Designing a minibinder against a Caudoviricetes glutaredoxin domain-containing protein

A tyrosine stands near the end of our target, a glutaredoxin domain-containing protein from Caudoviricetes, offering a broad ring to lean on and a hydroxyl for hydrogen bonding. Around it lies a helical surface of mixed nonpolar and charged side chains, faced by an 80-residue minibinder. Every structure and binding verdict here comes from computation, with no experimental measurement behind it.

Target sequence: MIHPQAVLYSNGSQESERAEQFLRSQNFEFTTYKLNHHFTQRAFEQEFGEDATYPQISIGSKHIGSLKETLQDLYLQRV

Starting binder: SELENLKALIEIYEAFERILALARRKGASEEDLKRVEDAMDIVVKLFEELIASDGFEEHAEEKREKMRRIADEILRRLRA

A model of the two together, with the target as the first chain:
Amino acid sequence: MIHPQAVLYSNGSQESERAEQFLRSQNFEFTTYKLNHHFTQRAFEQEFGEDATYPQISIGSKHIGSLKETLQDLYLQRV
Amino acid sequence: SELENLKALIEIYEAFERILALARRKGASEEDLKRVEDAMDIVVKLFEELIASDGFEEHAEEKREKMRRIADEILRRLRA
Repeated sequence: MIHPQAVLYSNGSQESERAEQFLRSQNFEFTTYKLNHHFTQRAFEQEFGEDATYPQISIGSKHIGSLKETLQDLYLQRV
Repeated sequence: SELENLKALIEIYEAFERILALARRKGASEEDLKRVEDAMDIVVKLFEELIASDGFEEHAEEKREKMRRIADEILRRLRA
């Protein structure tokens, strides 16, 4: 079964790297956008809010949020 | 139950998040910071097992106690 594509917004932190490893372990196809390479901190805050933390994860058209939120969402969606 | 296991793993992850913040405030060594990060990696692996397996529940208490022991040891080191 092919998963929807995912997008990961990373600042290079260990949490962002953990998120990358998790998506890979679940066989997601995903693109990682990196702070100050693909987007600025200002653009990140405009998109996700001034209080948003790293990483931010979207799967398909759904913006989920943090790694913790993504772990919870994927578990609740399994059958 | 499956919801109880999910909730427990989320709470454990949040506990390590708080321990990491504390360790940084106290100026913990790189070694101790790495211990916290490694523990968080272990929690994510437990999530992977929960997502993949109906059998996680049989060992859930053992897995939770293991993480509790890791947290306690890290906290003990931060007091030294």

That tyrosine is Y75. At the outset, the binder's first helix meets target Y75 and K68, while its second crosses target R18, F22 and L71. Each trial changes the running best, initially this starting design.

What is the expected affinity change for L6A+E48W? A decrease. In the first helix, binder L6 rests against target Q72, Y75 and L76, whereas alanine only grazes the last two. In the second, tryptophan keeps the glutamate's contacts with target F22 and S25, but binder I51 loses F22. Either change could be responsible, and neither is kept.

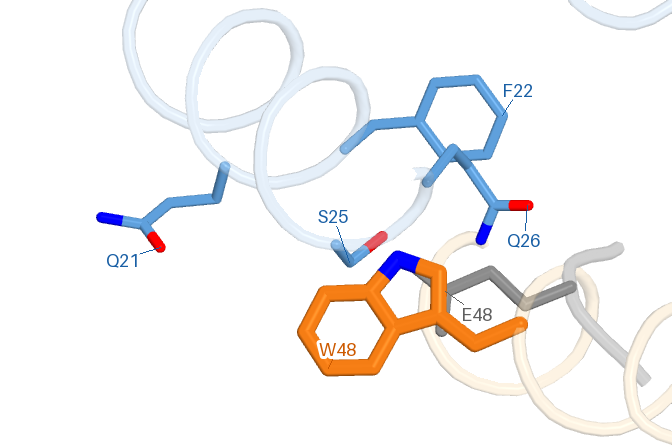
E48W beside target Q21, F22, S25 and Q26, with the old side chain gray, the new one orange and target residues blue. Here and below, any dashes link polar atoms that lie close in one sampled model; the text goes by what most predictions agree on, which may be fewer bonds.

Is E48A+I51F predicted to improve on the running best? Yes, it is an improvement. Binder A48 stays against target F22 and trades the hydrogen bond to S25 for a backbone one with Q26. Binder position 51 moves from target F22 and Y75 to L74 and R78, adding a backbone hydrogen bond with R78. Meanwhile, binder L3 and K7 replace E2 against target Y75. The helices seem to settle differently, though we cannot credit either change alone. Both are carried forward.

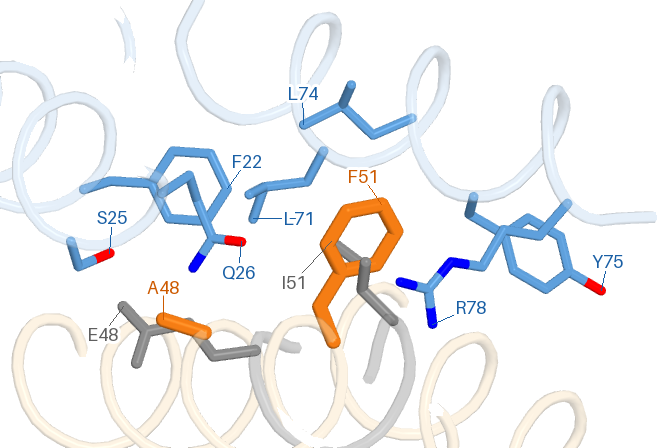
I51F and E48A with target F22, Q26, L74, Y75 and R78.

Would K7R be preferred for engaging the target? No, neither version is predicted to bind better. Arginine lies against target Y75 as lysine does, suggesting that either long, positive side chain serves. We keep lysine.

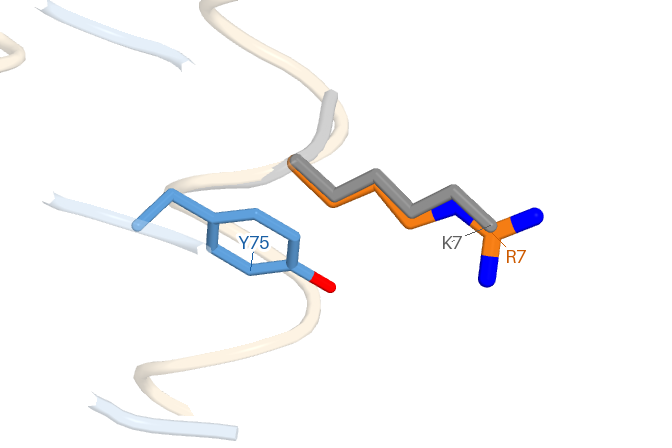
K7R beside target Y75.

Does E37N+F47Y damage binding? It doesn't; modelled binding is stable. In the second helix, N37 replaces a salt bridge to target R18 with a hydrogen bond. Binder Y47 retains the ring's contacts with target F22 and L71 and adds hydrogen bonds to the backbone of L71 and Y75. The effects may cancel or may both be small, and the pair is set aside.

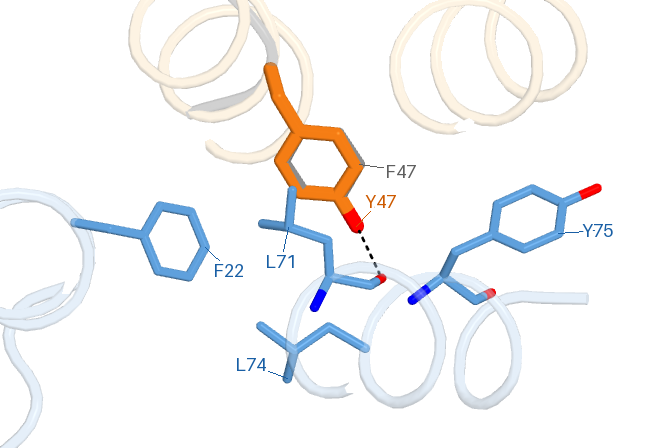
F47Y among target F22, L71, L74 and Y75.

Is the binder worse after E61R? No, it is predicted to bind better. Neither side chain at this third-helix position makes a steady contact with the target, and a salt bridge from binder D54 to target R78 disappears. The contacts do not explain the gain. E61R joins the running best.

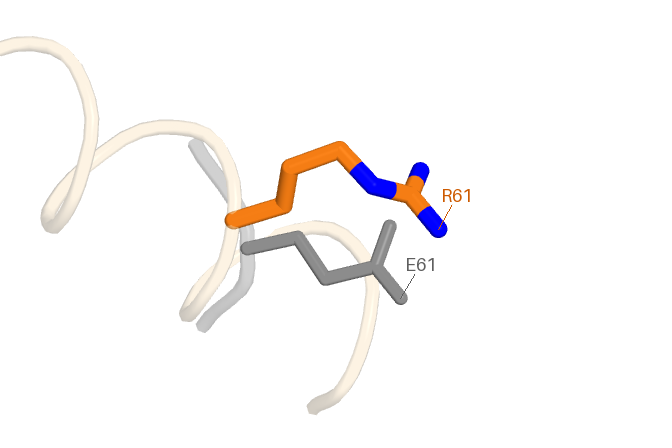
E61R, with no target residue near enough to draw.

What affinity change should we expect from R18K in the binder's first helix? None to speak of. The positive charge is preserved, and neither residue consistently reaches the target. The running best stands.

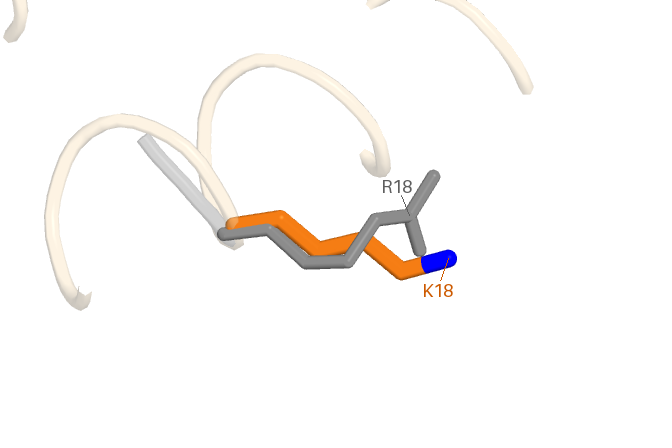
Binder R18K, with no target residue close enough to show.

Is L6A alone predicted to be an improvement? No, it is a large step backward. Leucine presses against target Y75, while alanine hardly reaches it. Binder L3 and K7 also lose that ring, and F47 and F51 meet it instead. We can infer that the leucine's bulk helps seat the first helix on the tyrosine, so L6 stays.

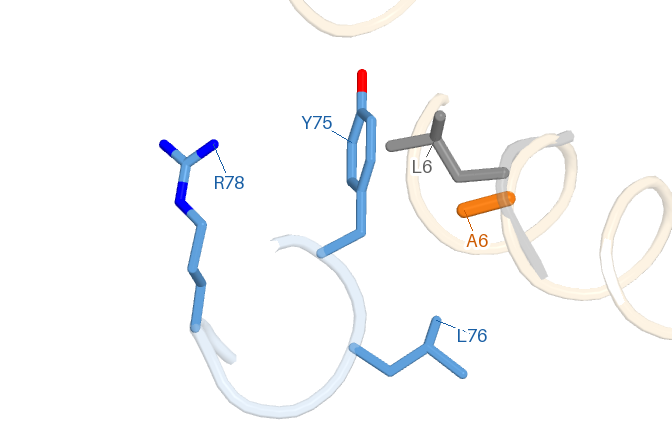
L6A near target Y75, L76 and R78.

Would I12V+D54R be preferred over the running best? No, their computed binding is about equal. Binder position 12, in the first helix, and position 54, in a loop, have no lasting target contact before or after. Neither change is adopted.

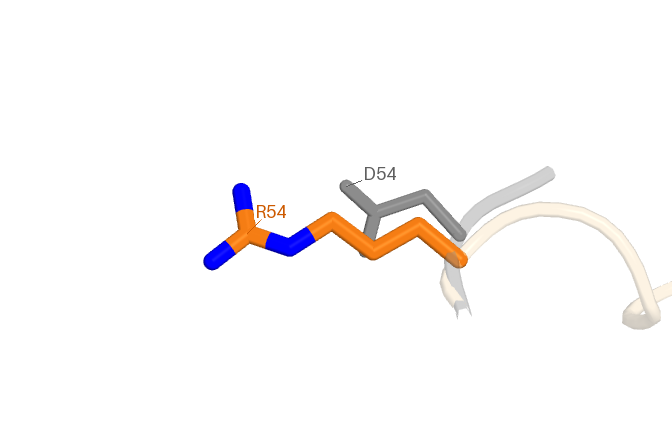
D54R, with no target residue within drawing distance.

Does V44Y harm binding? It does; predicted binding suffers greatly. The second helix's valine nestles against target R18 and F22, and a tyrosine may simply be too large for that space. This variant cannot be placed reliably on the target, so its contacts are unknown and crowding remains a guess. Valine stays.

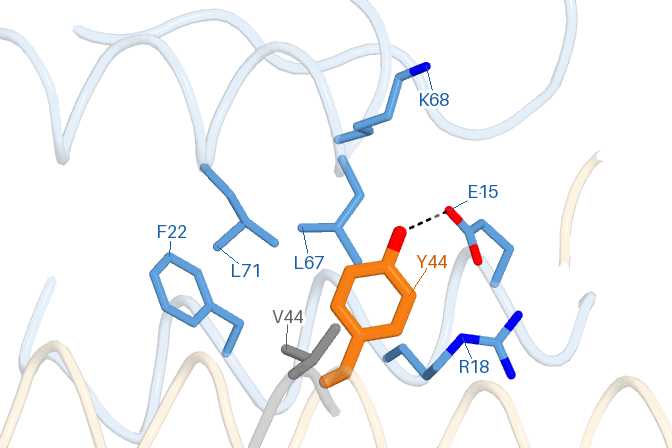
V44Y with target E15, R18, F22, L67, K68 and L71.

Is the binder worse after D54R by itself? No, it is expected to bind about the same. Neither side chain holds on to the target, so reversing the charge at this loop position appears to matter little. We leave the aspartate.

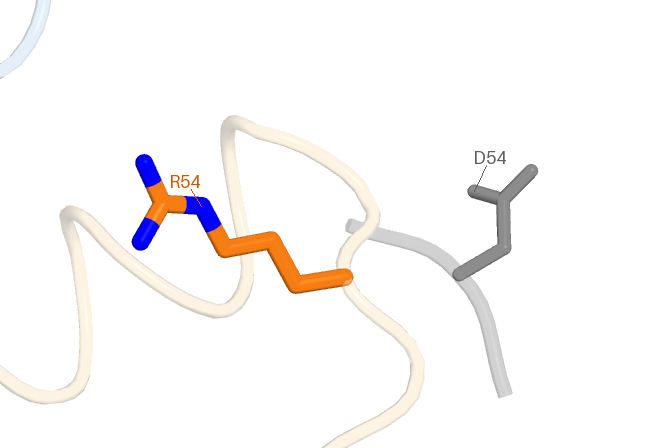
D54R, with the old binder laid onto the new pose and no target residue close enough to draw.

How is affinity expected to change with A48Q? It falls sharply. Glutamine still touches target F22 but lacks alanine's backbone hydrogen bond with Q26. Over on the first helix, binder L3 and K7 lose target Y75, although other contacts form. A longer side chain here may shift the whole binder, and the change is dropped.

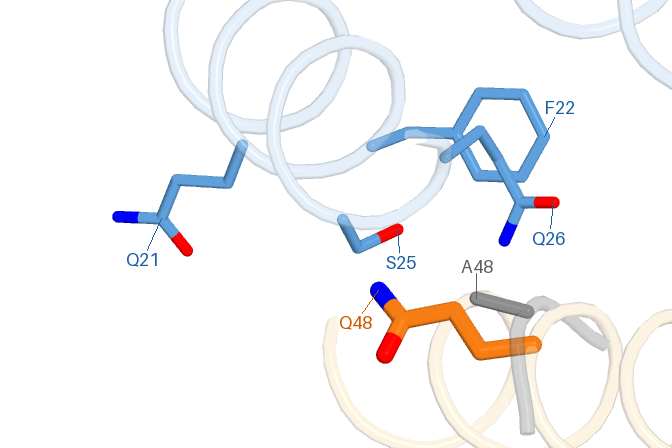
A48Q beside target Q21, F22, S25 and Q26.

Is G55A+M67L a predicted improvement? No, it is roughly equal. These binder positions, in a loop and the third helix respectively, form no stable target contact in either version. The running best is unchanged.

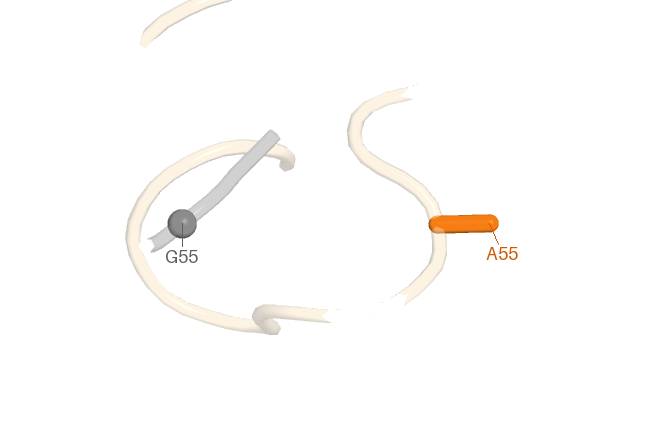
G55A, with the old binder overlaid on the new pose and no target residue near enough to show.

Would L6A+E65I be preferred for engaging the target? No, the running best is predicted to bind far better. Alanine again only brushes target Y75, and binder L3 and K7 again come away from it. Position 65, in the binder's third helix, has no steady target contact with either residue. Since L6A alone does similar harm, it is the likely cause, and the pair is discarded.

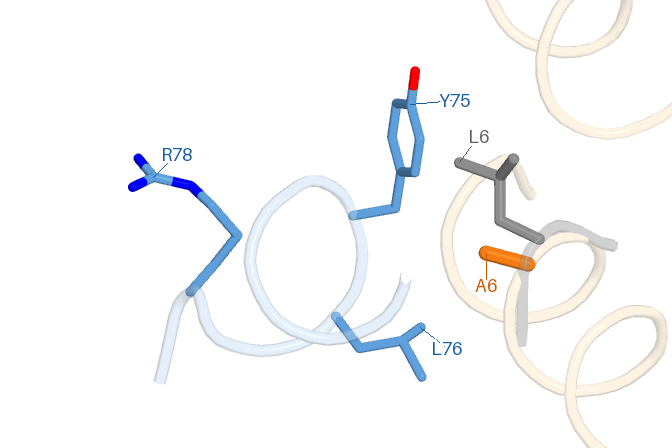
L6A with target Y75, L76 and R78.

Does E14D+E17L damage binding? It doesn't; computed binding holds steady. In the first helix, the shorter D14 preserves the salt bridge to target K68. Binder L17 still touches K68 but gives up its own salt bridge, while removing a negative charge close to target E15. Lost attraction and relieved repulsion may balance. We retain both glutamates.

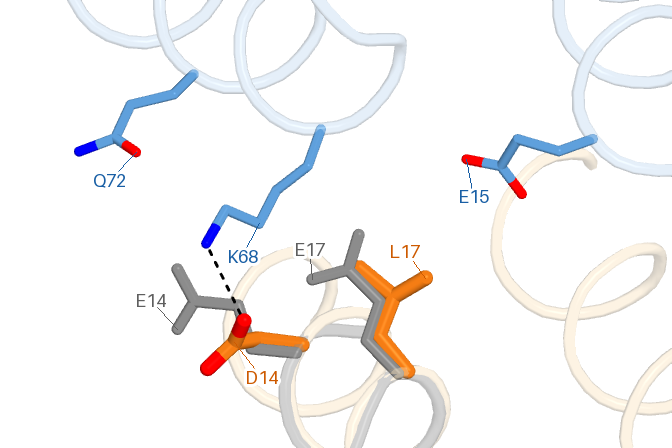
E17L and E14D near target E15, K68 and Q72.

Is the binder worse after E2V+L6V? Yes, it is predicted to bind much worse. Both valines touch target Y75, but binder position 2 loses its salt bridge to target R78. Binder L3, K7 and I10 also lose target R78, Y75 and L71, respectively. Merely touching the tyrosine is apparently not enough. The missing charge, the shorter reach at position 6 or valine's poor fit to helices could each contribute, and neither change is kept.

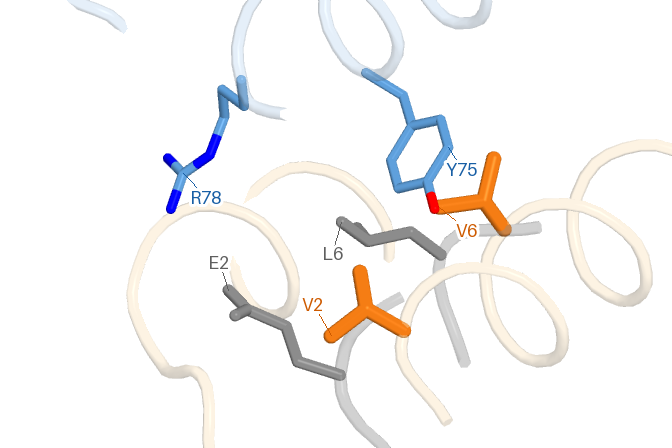
L6V and E2V beside target Y75 and R78.

What is the expected affinity change for L3F+F47Q? A large decrease. Binder F3 keeps target Y75 but loses R78. Where binder F47 covers target F22 and L71, glutamine scarcely reaches L71. A polar amide is probably a poor substitute for a ring on this greasy patch, although the trial cannot separate the two changes. Both are dropped.

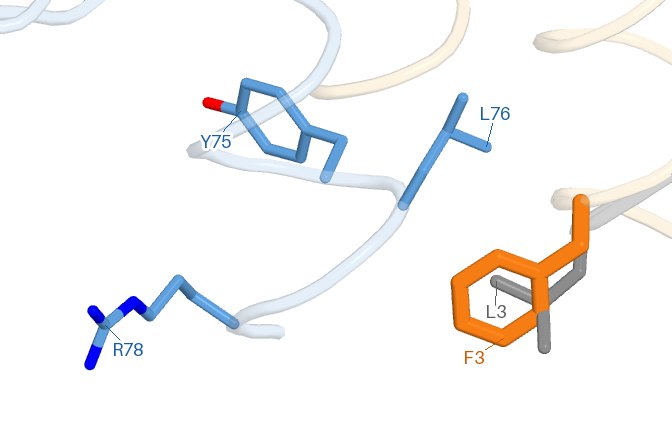
L3F near target Y75, L76 and R78.

Is A48Y predicted to improve on the running best? No, it is a long step backward. The new ring lies against target S25, giving up both the F22 contact and the backbone hydrogen bond with Q26. It seems unable to fit where alanine sits, and alanine stays.

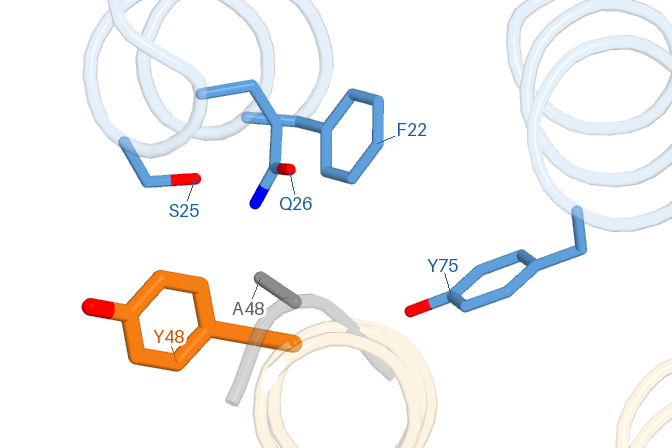
A48Y with target F22, S25, Q26 and Y75.

Would A48M be preferred over the running best? No, the alanine version is modelled to bind far better. Methionine touches target F22 and S25, but the backbone hydrogen bond with Q26 is lost again. Polar, aromatic and flexible nonpolar replacements all fare badly here, which points to size as the problem.

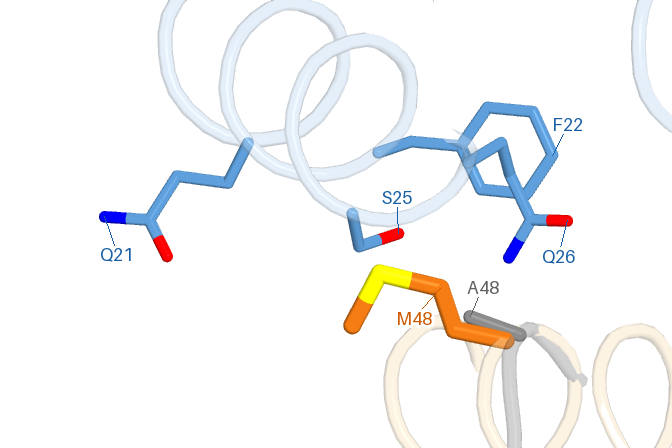
A48M beside target Q21, F22, S25 and Q26.

The best design overall carries E48A+I51F+E61R. It is predicted to bind better than the start, and its interface is modelled with confidence.

Final binder: SELENLKALIEIYEAFERILALARRKGASEEDLKRVEDAMDIVVKLFAELFASDGFEEHAREKREKMRRIADEILRRLRA

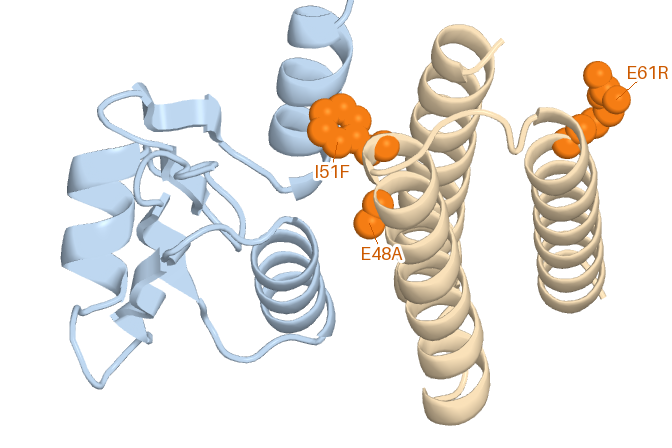
The whole final complex, with the target pale blue, the binder pale orange and side chains that differ from the start as orange spheres.

What, then, does this target want from a binder? The predictions favor a first helix that gathers L3, L6, K7 and I10 around target Y75, with binder E2 pairing with target R78. Leucine at position 6 has the clearest support, while position 7 accepts lysine or arginine. On the second helix, they favor a compact valine at 44 against target R18 and F22, and a small alanine at 48 beside target F22 and Q26. Aromatic rings suit position 47, over target F22 and L71, and position 51, against target L74 and R78, though that evidence comes from paired changes.

Around this core, acidic binder residues at 14 and 17 meet target K68, and those at 37 and 41 meet target R18, with some room for substitution. Arginine at binder position 61 is favored for reasons the contacts do not reveal. Above all, the predictions advise against shrinking binder L6, placing a bulky ring at 44, or putting anything larger than alanine at 48.